Researcher: The target is a phage head-tail adaptor: MPLIQTGNLNQRIKFVRDTTVKDEDGQVVPTSTTILTCWASVQTQRLNDIKTSIGTALEGTLTFIIRYQQKSELTNDMKVRWNGKTFEIITITKGEFAKDFTTIIAKEVSK

The starting design is an 85-residue minibinder: SNDELLEKFNKAKHKALAEVMKVGSDFNFKYVAGKDGVLLIIFYRDKNGNPKAYAFIFDFKKGEVVDTFKNLTVKEAERLAKEFQ

The predicted pose of the binder on its target:
């Protein structure tokens, strides 16, 4: 079974879930809960300058690659924090049969 | 839908990377957009430390991989990227 080598996982990322809590005054306020912090490979997208319909679908996306075995289950409602930026998860592919690694496509959240 | 296509594309990436990891390490992705598809090139180092590449073309109209290129030299991969654009 092929396993991702640790030398390829050189970026620290966090998976978070946005929820709400009540503060001391009973106000409902947003909060982010860290679900998982792990090492990842971050594969940035470099596209040619020519705009196409396909280029639009991939614009602003990154691929995060992490080990298969993690302390927490990852779900599409989570976001990724990396390099001071937040990314919405588009899709998660796990190598469930080979148990090799997980790939995540995510798109940066606009300010 | 774009989400369904990106899911299929991510599955193709996963399969390609799994193949690369059988023969090498130190991988790095390059994406090239074409008219109807995306060429993904995975540059890696083989077990002897030589730079190599694995590539595939994903067709967004068909929602599937339509070409795969294994064991490319870096020059072959760069030419493929140039010709695909």
């Amino acid at each position: 079974m092929p396993l991702i080598q640790t030398g390829n996982l050189n970026q620290r990322i966090k998976f978070v879930r946005d929820t709400t809590v009540k503060d001391e005054d009973g106000q409902v306020v947003p909060t982010s809960t860290t679900i998982l912090t792990c090492w990842a490979s971050v594969q940035t997208q470099r596209l040619n300058d020519i705009k196409t319909s396909i280029g639009t679908a991939l614009e602003g996306t990154l691929t995060f690659i992490i080990r298969y075995q993690q302390k927490s289950e990852l779900t599409n409602d989570m976001k990724v924090r990396w390099n001071g930026k937040t990314f919405e998860i588009i899709t998660i592919t796990k190598g469930e049969f080979a148990k090799d690694f997980t790939t995540i496509i995510a798109k940066e959240v606009s300010k | 839908s774009n989400d369904e296509l990106l899911e299929k594309f991510n599955k193709a990436k996963h399969k390609a990377l799994a193949e690369v990891m059988k023969v090498g390490s130190d991988f790095n992705f390059k994406y090239v957009a074409g008219k109807d598809g995306v060429l993904l090139i995975i540059f890696y180092r083989d077990k002897n430390g030589n730079p190599k590449a694995y590539a595939f073309i994903f067709d967004f109209k068909k929602g599937e991989v339509v070409d795969t290129f294994k064991n490319l030299t870096v020059k072959e991969a760069e030419r493929l990227a140039k010709e695909f654009q």

How does it sit?

Modeller: The binder's first helix lies across target strands, with Leu6, Asn10, His14 and Leu17 facing them. Its loop residue Phe27 and first strand extend the interface, while Val38 and Phe60 meet a target helix at Ile54. All structures and outcomes here are predictions, with no experiment behind them.

Researcher: Binder Phe27 rests against target Ile4, Asn8, Ser41, Gln43 and Ile65. Would F27P hurt binding?

Modeller: Yes, it's predicted to hurt. The candidate has no reliable pose. Proline probably cannot fill the aromatic ring's space, and it also constrains the loop.

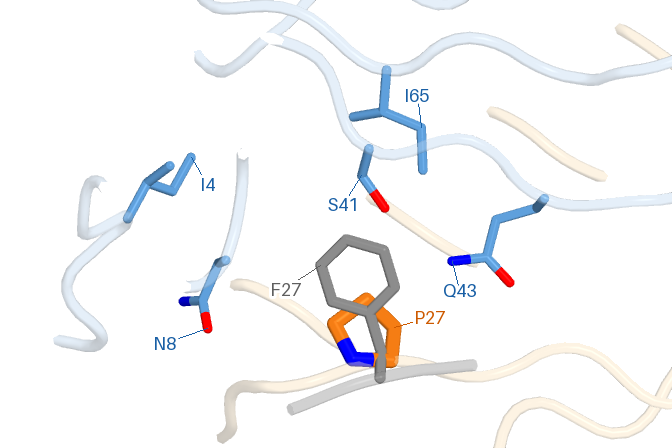
F27P, with the old side chain gray, the new one orange, and target Ile4, Asn8, Ser41, Gln43 and Ile65 blue. In every panel, a dashed line is a polar contact in that particular model; the text follows the consensus of the predictions, so the two can differ.

Researcher: Val38, on the binder's second strand, contacts target Ile54 and Leu58. Does V38Y weaken or strengthen the grip?

Modeller: It is expected to weaken it. No dependable placement emerges, but tyrosine may be too bulky for this hydrophobic spot.

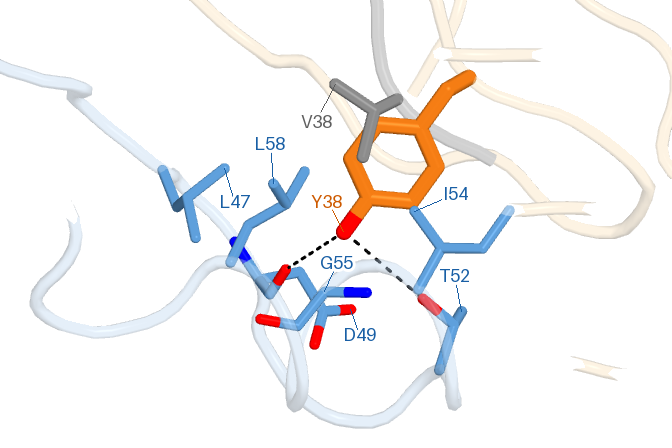
V38Y amid target Leu47, Ile54 and Leu58.

Researcher: Binder His14 touches target Thr93, Phe101 and Thr103, and hydrogen-bonds to the backbone of Gly95 and Phe101. Is the H14S candidate a stronger binder?

Modeller: No, it is predicted to be far weaker. Its pose is uncertain; serine is probably too short to span those contacts. The start remains the working design.

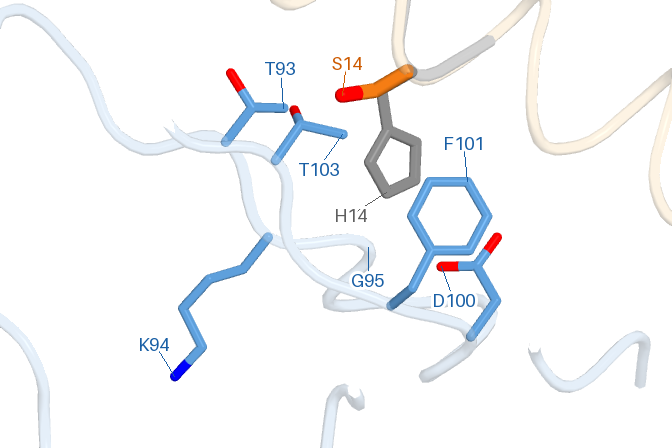
H14S laid onto the earlier pose, near target Thr93, Gly95, Phe101 and Thr103.

Researcher: Asn2, at the start of the binder's first helix, grazes target Ala57. Gain, loss or no change from N2S?

Modeller: A predicted gain, so it enters the working design. Serine also just grazes Ala57. Elsewhere, binder Tyr31 gains a hydrogen bond to target Gln45, and binder Met21 loses contact with target Phe101. The contacts offer no clear explanation.

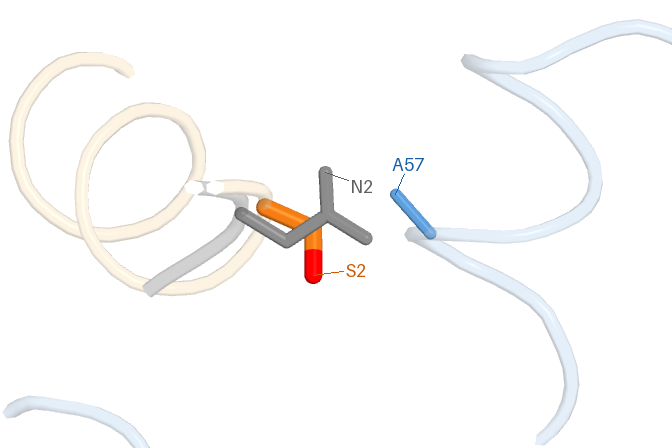
N2S beside target Ala57.

Researcher: Phe60, in a binder loop, leans on target Ile54. Would F60D hurt?

Modeller: No, it is predicted to help greatly, and it is carried forward. Aspartate fits against target Thr52, Ser53 and Ile54, hydrogen-bonding to the backbone of the last two. A carboxylate suits the exposed amides at a helix's start, so it plausibly caps this target helix. Binder Leu5 and Phe9 also gain contact with Ile54, though the Tyr31 bond to target Gln45 goes.

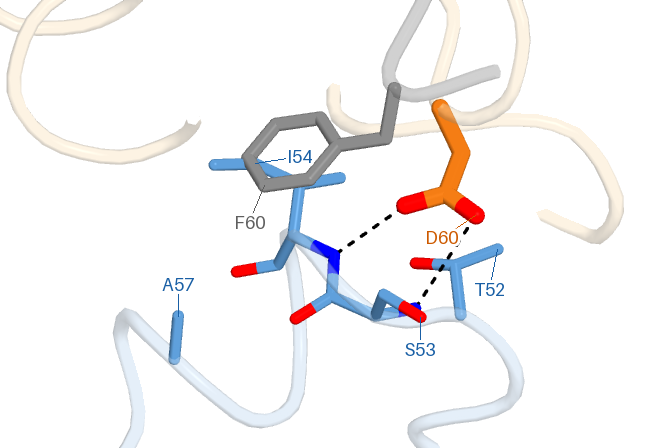
F60D with target Thr52, Ser53 and Ile54.

Researcher: Asp3, in the binder's first helix, brushes target Ile90. Does D3K weaken or strengthen the grip?

Modeller: It weakens the modelled grip, so aspartate stays. Lysine only skims target Asn76 and Ile90, and binder Tyr31 loses contact with target Leu58. Positive charge may be unfavorable this near the helix's amino end.

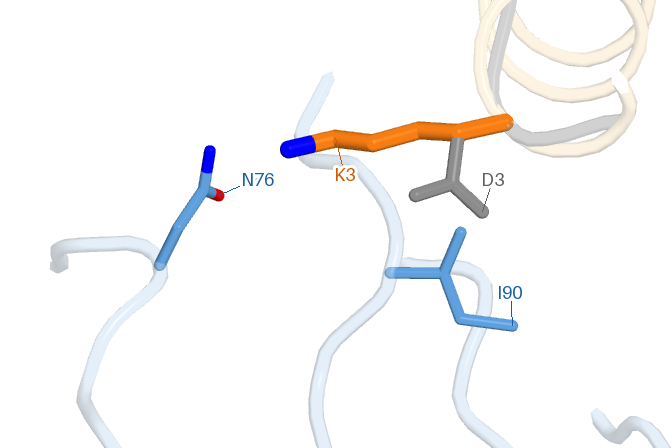
D3K near target Asn76 and Ile90.

Researcher: Lys13, midway along that helix, hydrogen-bonds to target Thr63. Is the K13Q candidate stronger than the working design?

Modeller: Yes, it is computed to be stronger, and it becomes the working design. Glutamine keeps the bond. Binder Tyr31 also bonds to Thr63, and binder Asn10 to the backbone of target Thr91, although Phe27 and Tyr31 lose some packing. A neutral partner may suit Thr63 better, since charges are costly to bury.

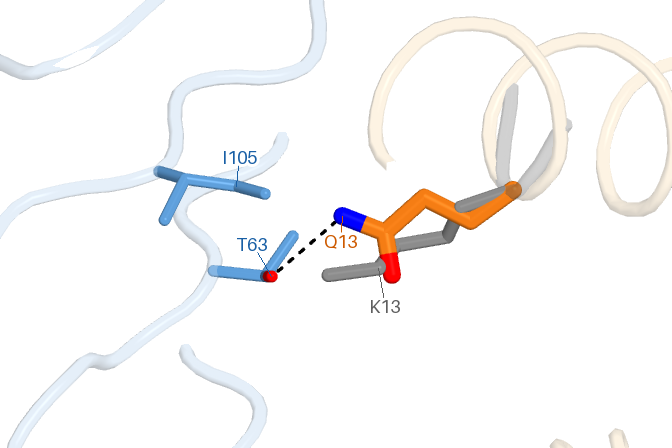
K13Q with target Thr63 and Ile105.

Researcher: Binder His14 retains its contacts and backbone bonds, and now also touches target Lys94. Gain, loss or no change from H14E?

Modeller: No real change is predicted, so histidine stays. Glutamate lies against target Thr93, Gly95 and Thr103 without those bonds, while nearby packing shifts. Given serine's result, reach may matter more than the ring itself.

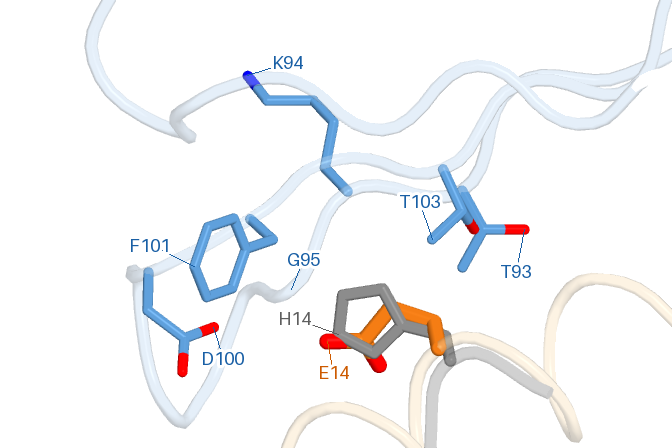
H14E among target Thr93, Lys94, Gly95, Phe101 and Thr103.

Researcher: Lys22, late in the binder's first helix, hardly reaches target Pro2. Would K22F hurt?

Modeller: No, little effect is expected, and it is not kept. Phenylalanine settles against Pro2, but a contact so near the target's terminus may be worth little.

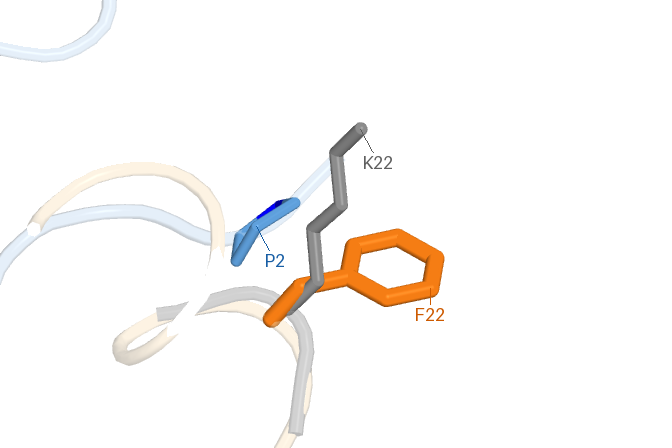
K22F beside target Pro2.

Researcher: Lys11, on the same binder helix, lightly touches target Thr93. Does K11T loosen or tighten the grip?

Modeller: Neither, the predicted grip is essentially unchanged, and lysine stays. Threonine's contact is just as faint, suggesting a peripheral position, although binder Tyr31 picks up target Leu47.

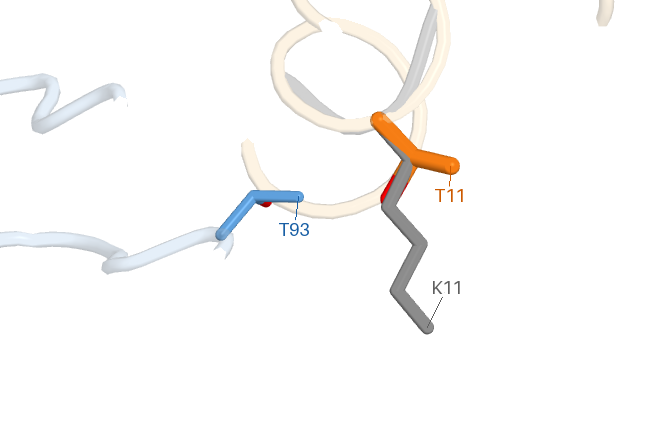
K11T near target Thr93.

Researcher: Binder Val38 still meets target Ile54 and Leu58. Is the V38L candidate stronger than the working design?

Modeller: No, it is modelled as equivalent, so valine remains. Leucine keeps both contacts and adds target Leu47. The site seems to accept a somewhat larger aliphatic group more readily than tyrosine's ring.

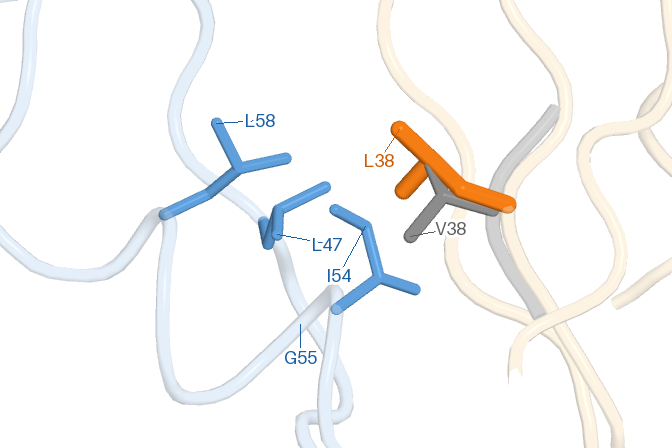
V38L amid target Leu47, Ile54 and Leu58.

Researcher: Binder Asp3 now rests on target Ile90. Gain, loss or no change from D3S?

Modeller: No appreciable change in the prediction, and it is left out. Serine scarcely reaches Ile90, so that packing seems dispensable. Serine and aspartate both suit a helix's beginning, which may distinguish them from lysine.

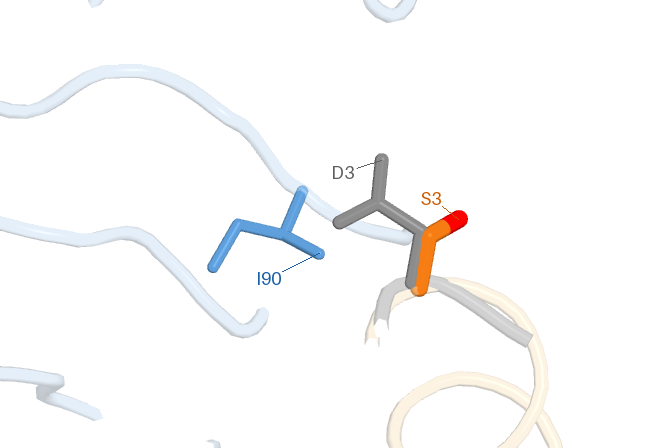
D3S beside target Ile90.

Researcher: Ala18, in the binder's first helix, contacts target Phe101. Would A18R hurt binding?

Modeller: No, it is predicted to make little difference, and alanine stays. Arginine also lies against Phe101, perhaps doing the same job with its aliphatic stem. Binder Phe27 loses a backbone hydrogen bond to target Asn8 at no evident cost.

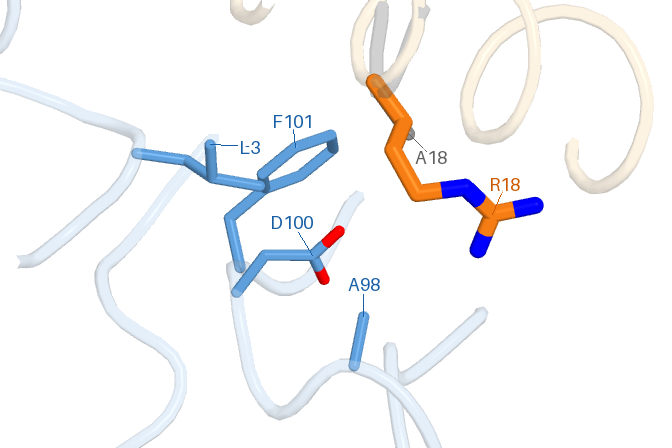
A18R with target Leu3, Asp100 and Phe101.

Researcher: Binder Ser2 just brushes target Ala57. Does S2R weaken or strengthen the grip?

Modeller: Neither, the computed grip is about the same, so serine is retained. Arginine makes fuller contact with Ala57 but approaches the like charge of target Lys107, and the effects may cancel.

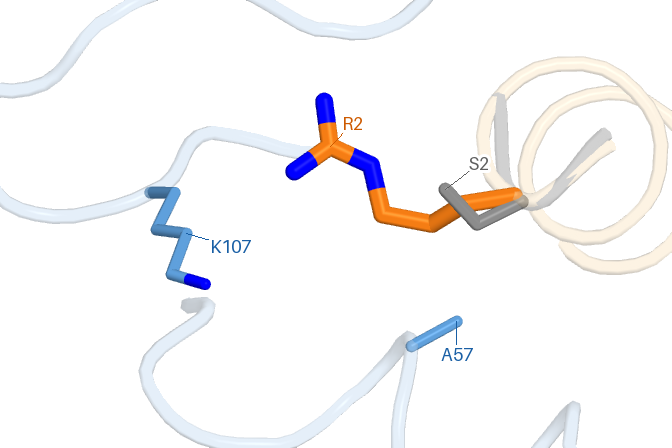
S2R near target Ala57 and Lys107.

Researcher: Leu6, in the binder's first helix, nestles among target Ala57, Leu58, Ile90 and Ile105. Is the L6D candidate a stronger binder?

Modeller: No, it is predicted to be far weaker, and leucine stays. No trustworthy pose results. Aspartate would likely sacrifice the packing and push a charge into a hydrophobic patch.

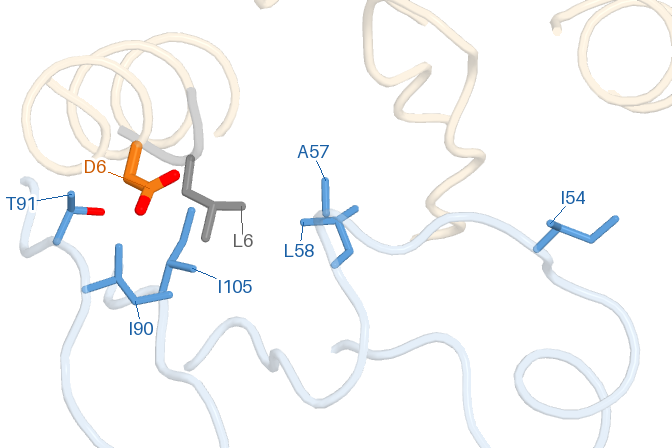
L6D among target Ala57, Leu58, Ile90 and Ile105.

Researcher: Neighboring binder Leu5 lies against target Ser53 and Ile54. Gain, loss or no change from L5S?

Modeller: Essentially no change is expected, and it is not adopted. Serine only skims Ile54, while binder Tyr31 gains contact with target Leu47. Leu5's packing appears to contribute little.

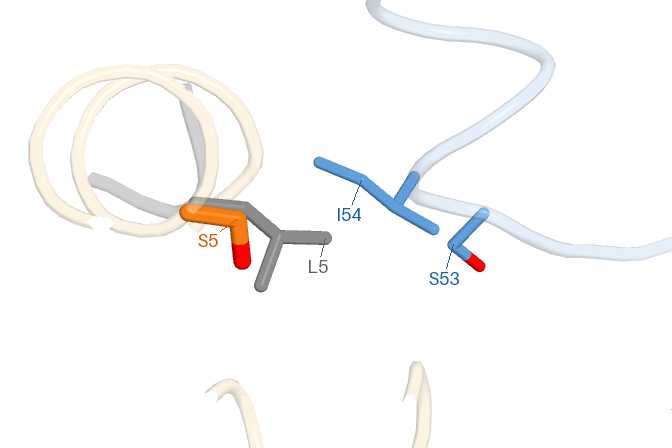
L5S beside target Ser53 and Ile54.

Researcher: Which design is best overall?

Modeller: The one carrying N2S+K13Q+F60D, with a confidently modelled interface and far better predicted binding than the start: SSDELLEKFNKAQHKALAEVMKVGSDFNFKYVAGKDGVLLIIFYRDKNGNPKAYAFIFDDKKGEVVDTFKNLTVKEAERLAKEFQ

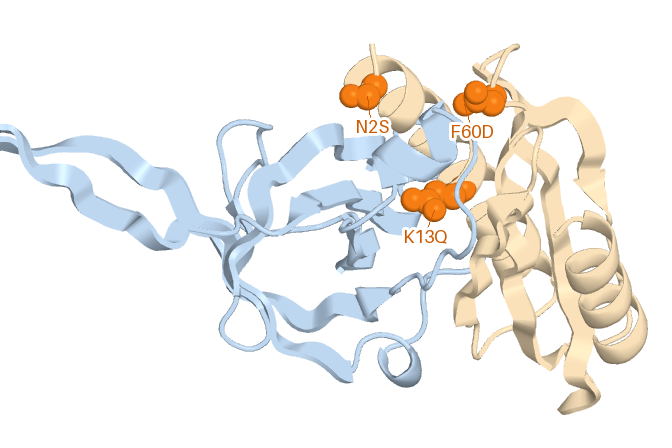
The final complex, with the target pale blue, the binder pale orange, and the N2S, K13Q and F60D side chains as orange spheres.

Researcher: What does this target want from a binder?

Modeller: The predictions favor hydrophobic anchors on the binder: Leu6 against target Leu58, Ile90 and Ile105, Phe27 against target Ile4 and Ile65, and valine or leucine at position 38. Among polar binder residues, they favor Asp60 for the backbone at the start of the target helix, neutral Gln13 for target Thr63, and the reach of histidine or glutamate at 14. Binder Asn10 supplies further hydrogen bonds, though no substitution tests it. Serine is preferred to asparagine at 2, for unclear reasons.

Binder positions 5, 11, 18 and 22 each tolerate the substitution tried, and extra contact alone need not help. The predictions argue against lysine at 3, proline at 27 and tyrosine at 38, and most strongly against aspartate at 6 and serine at 14.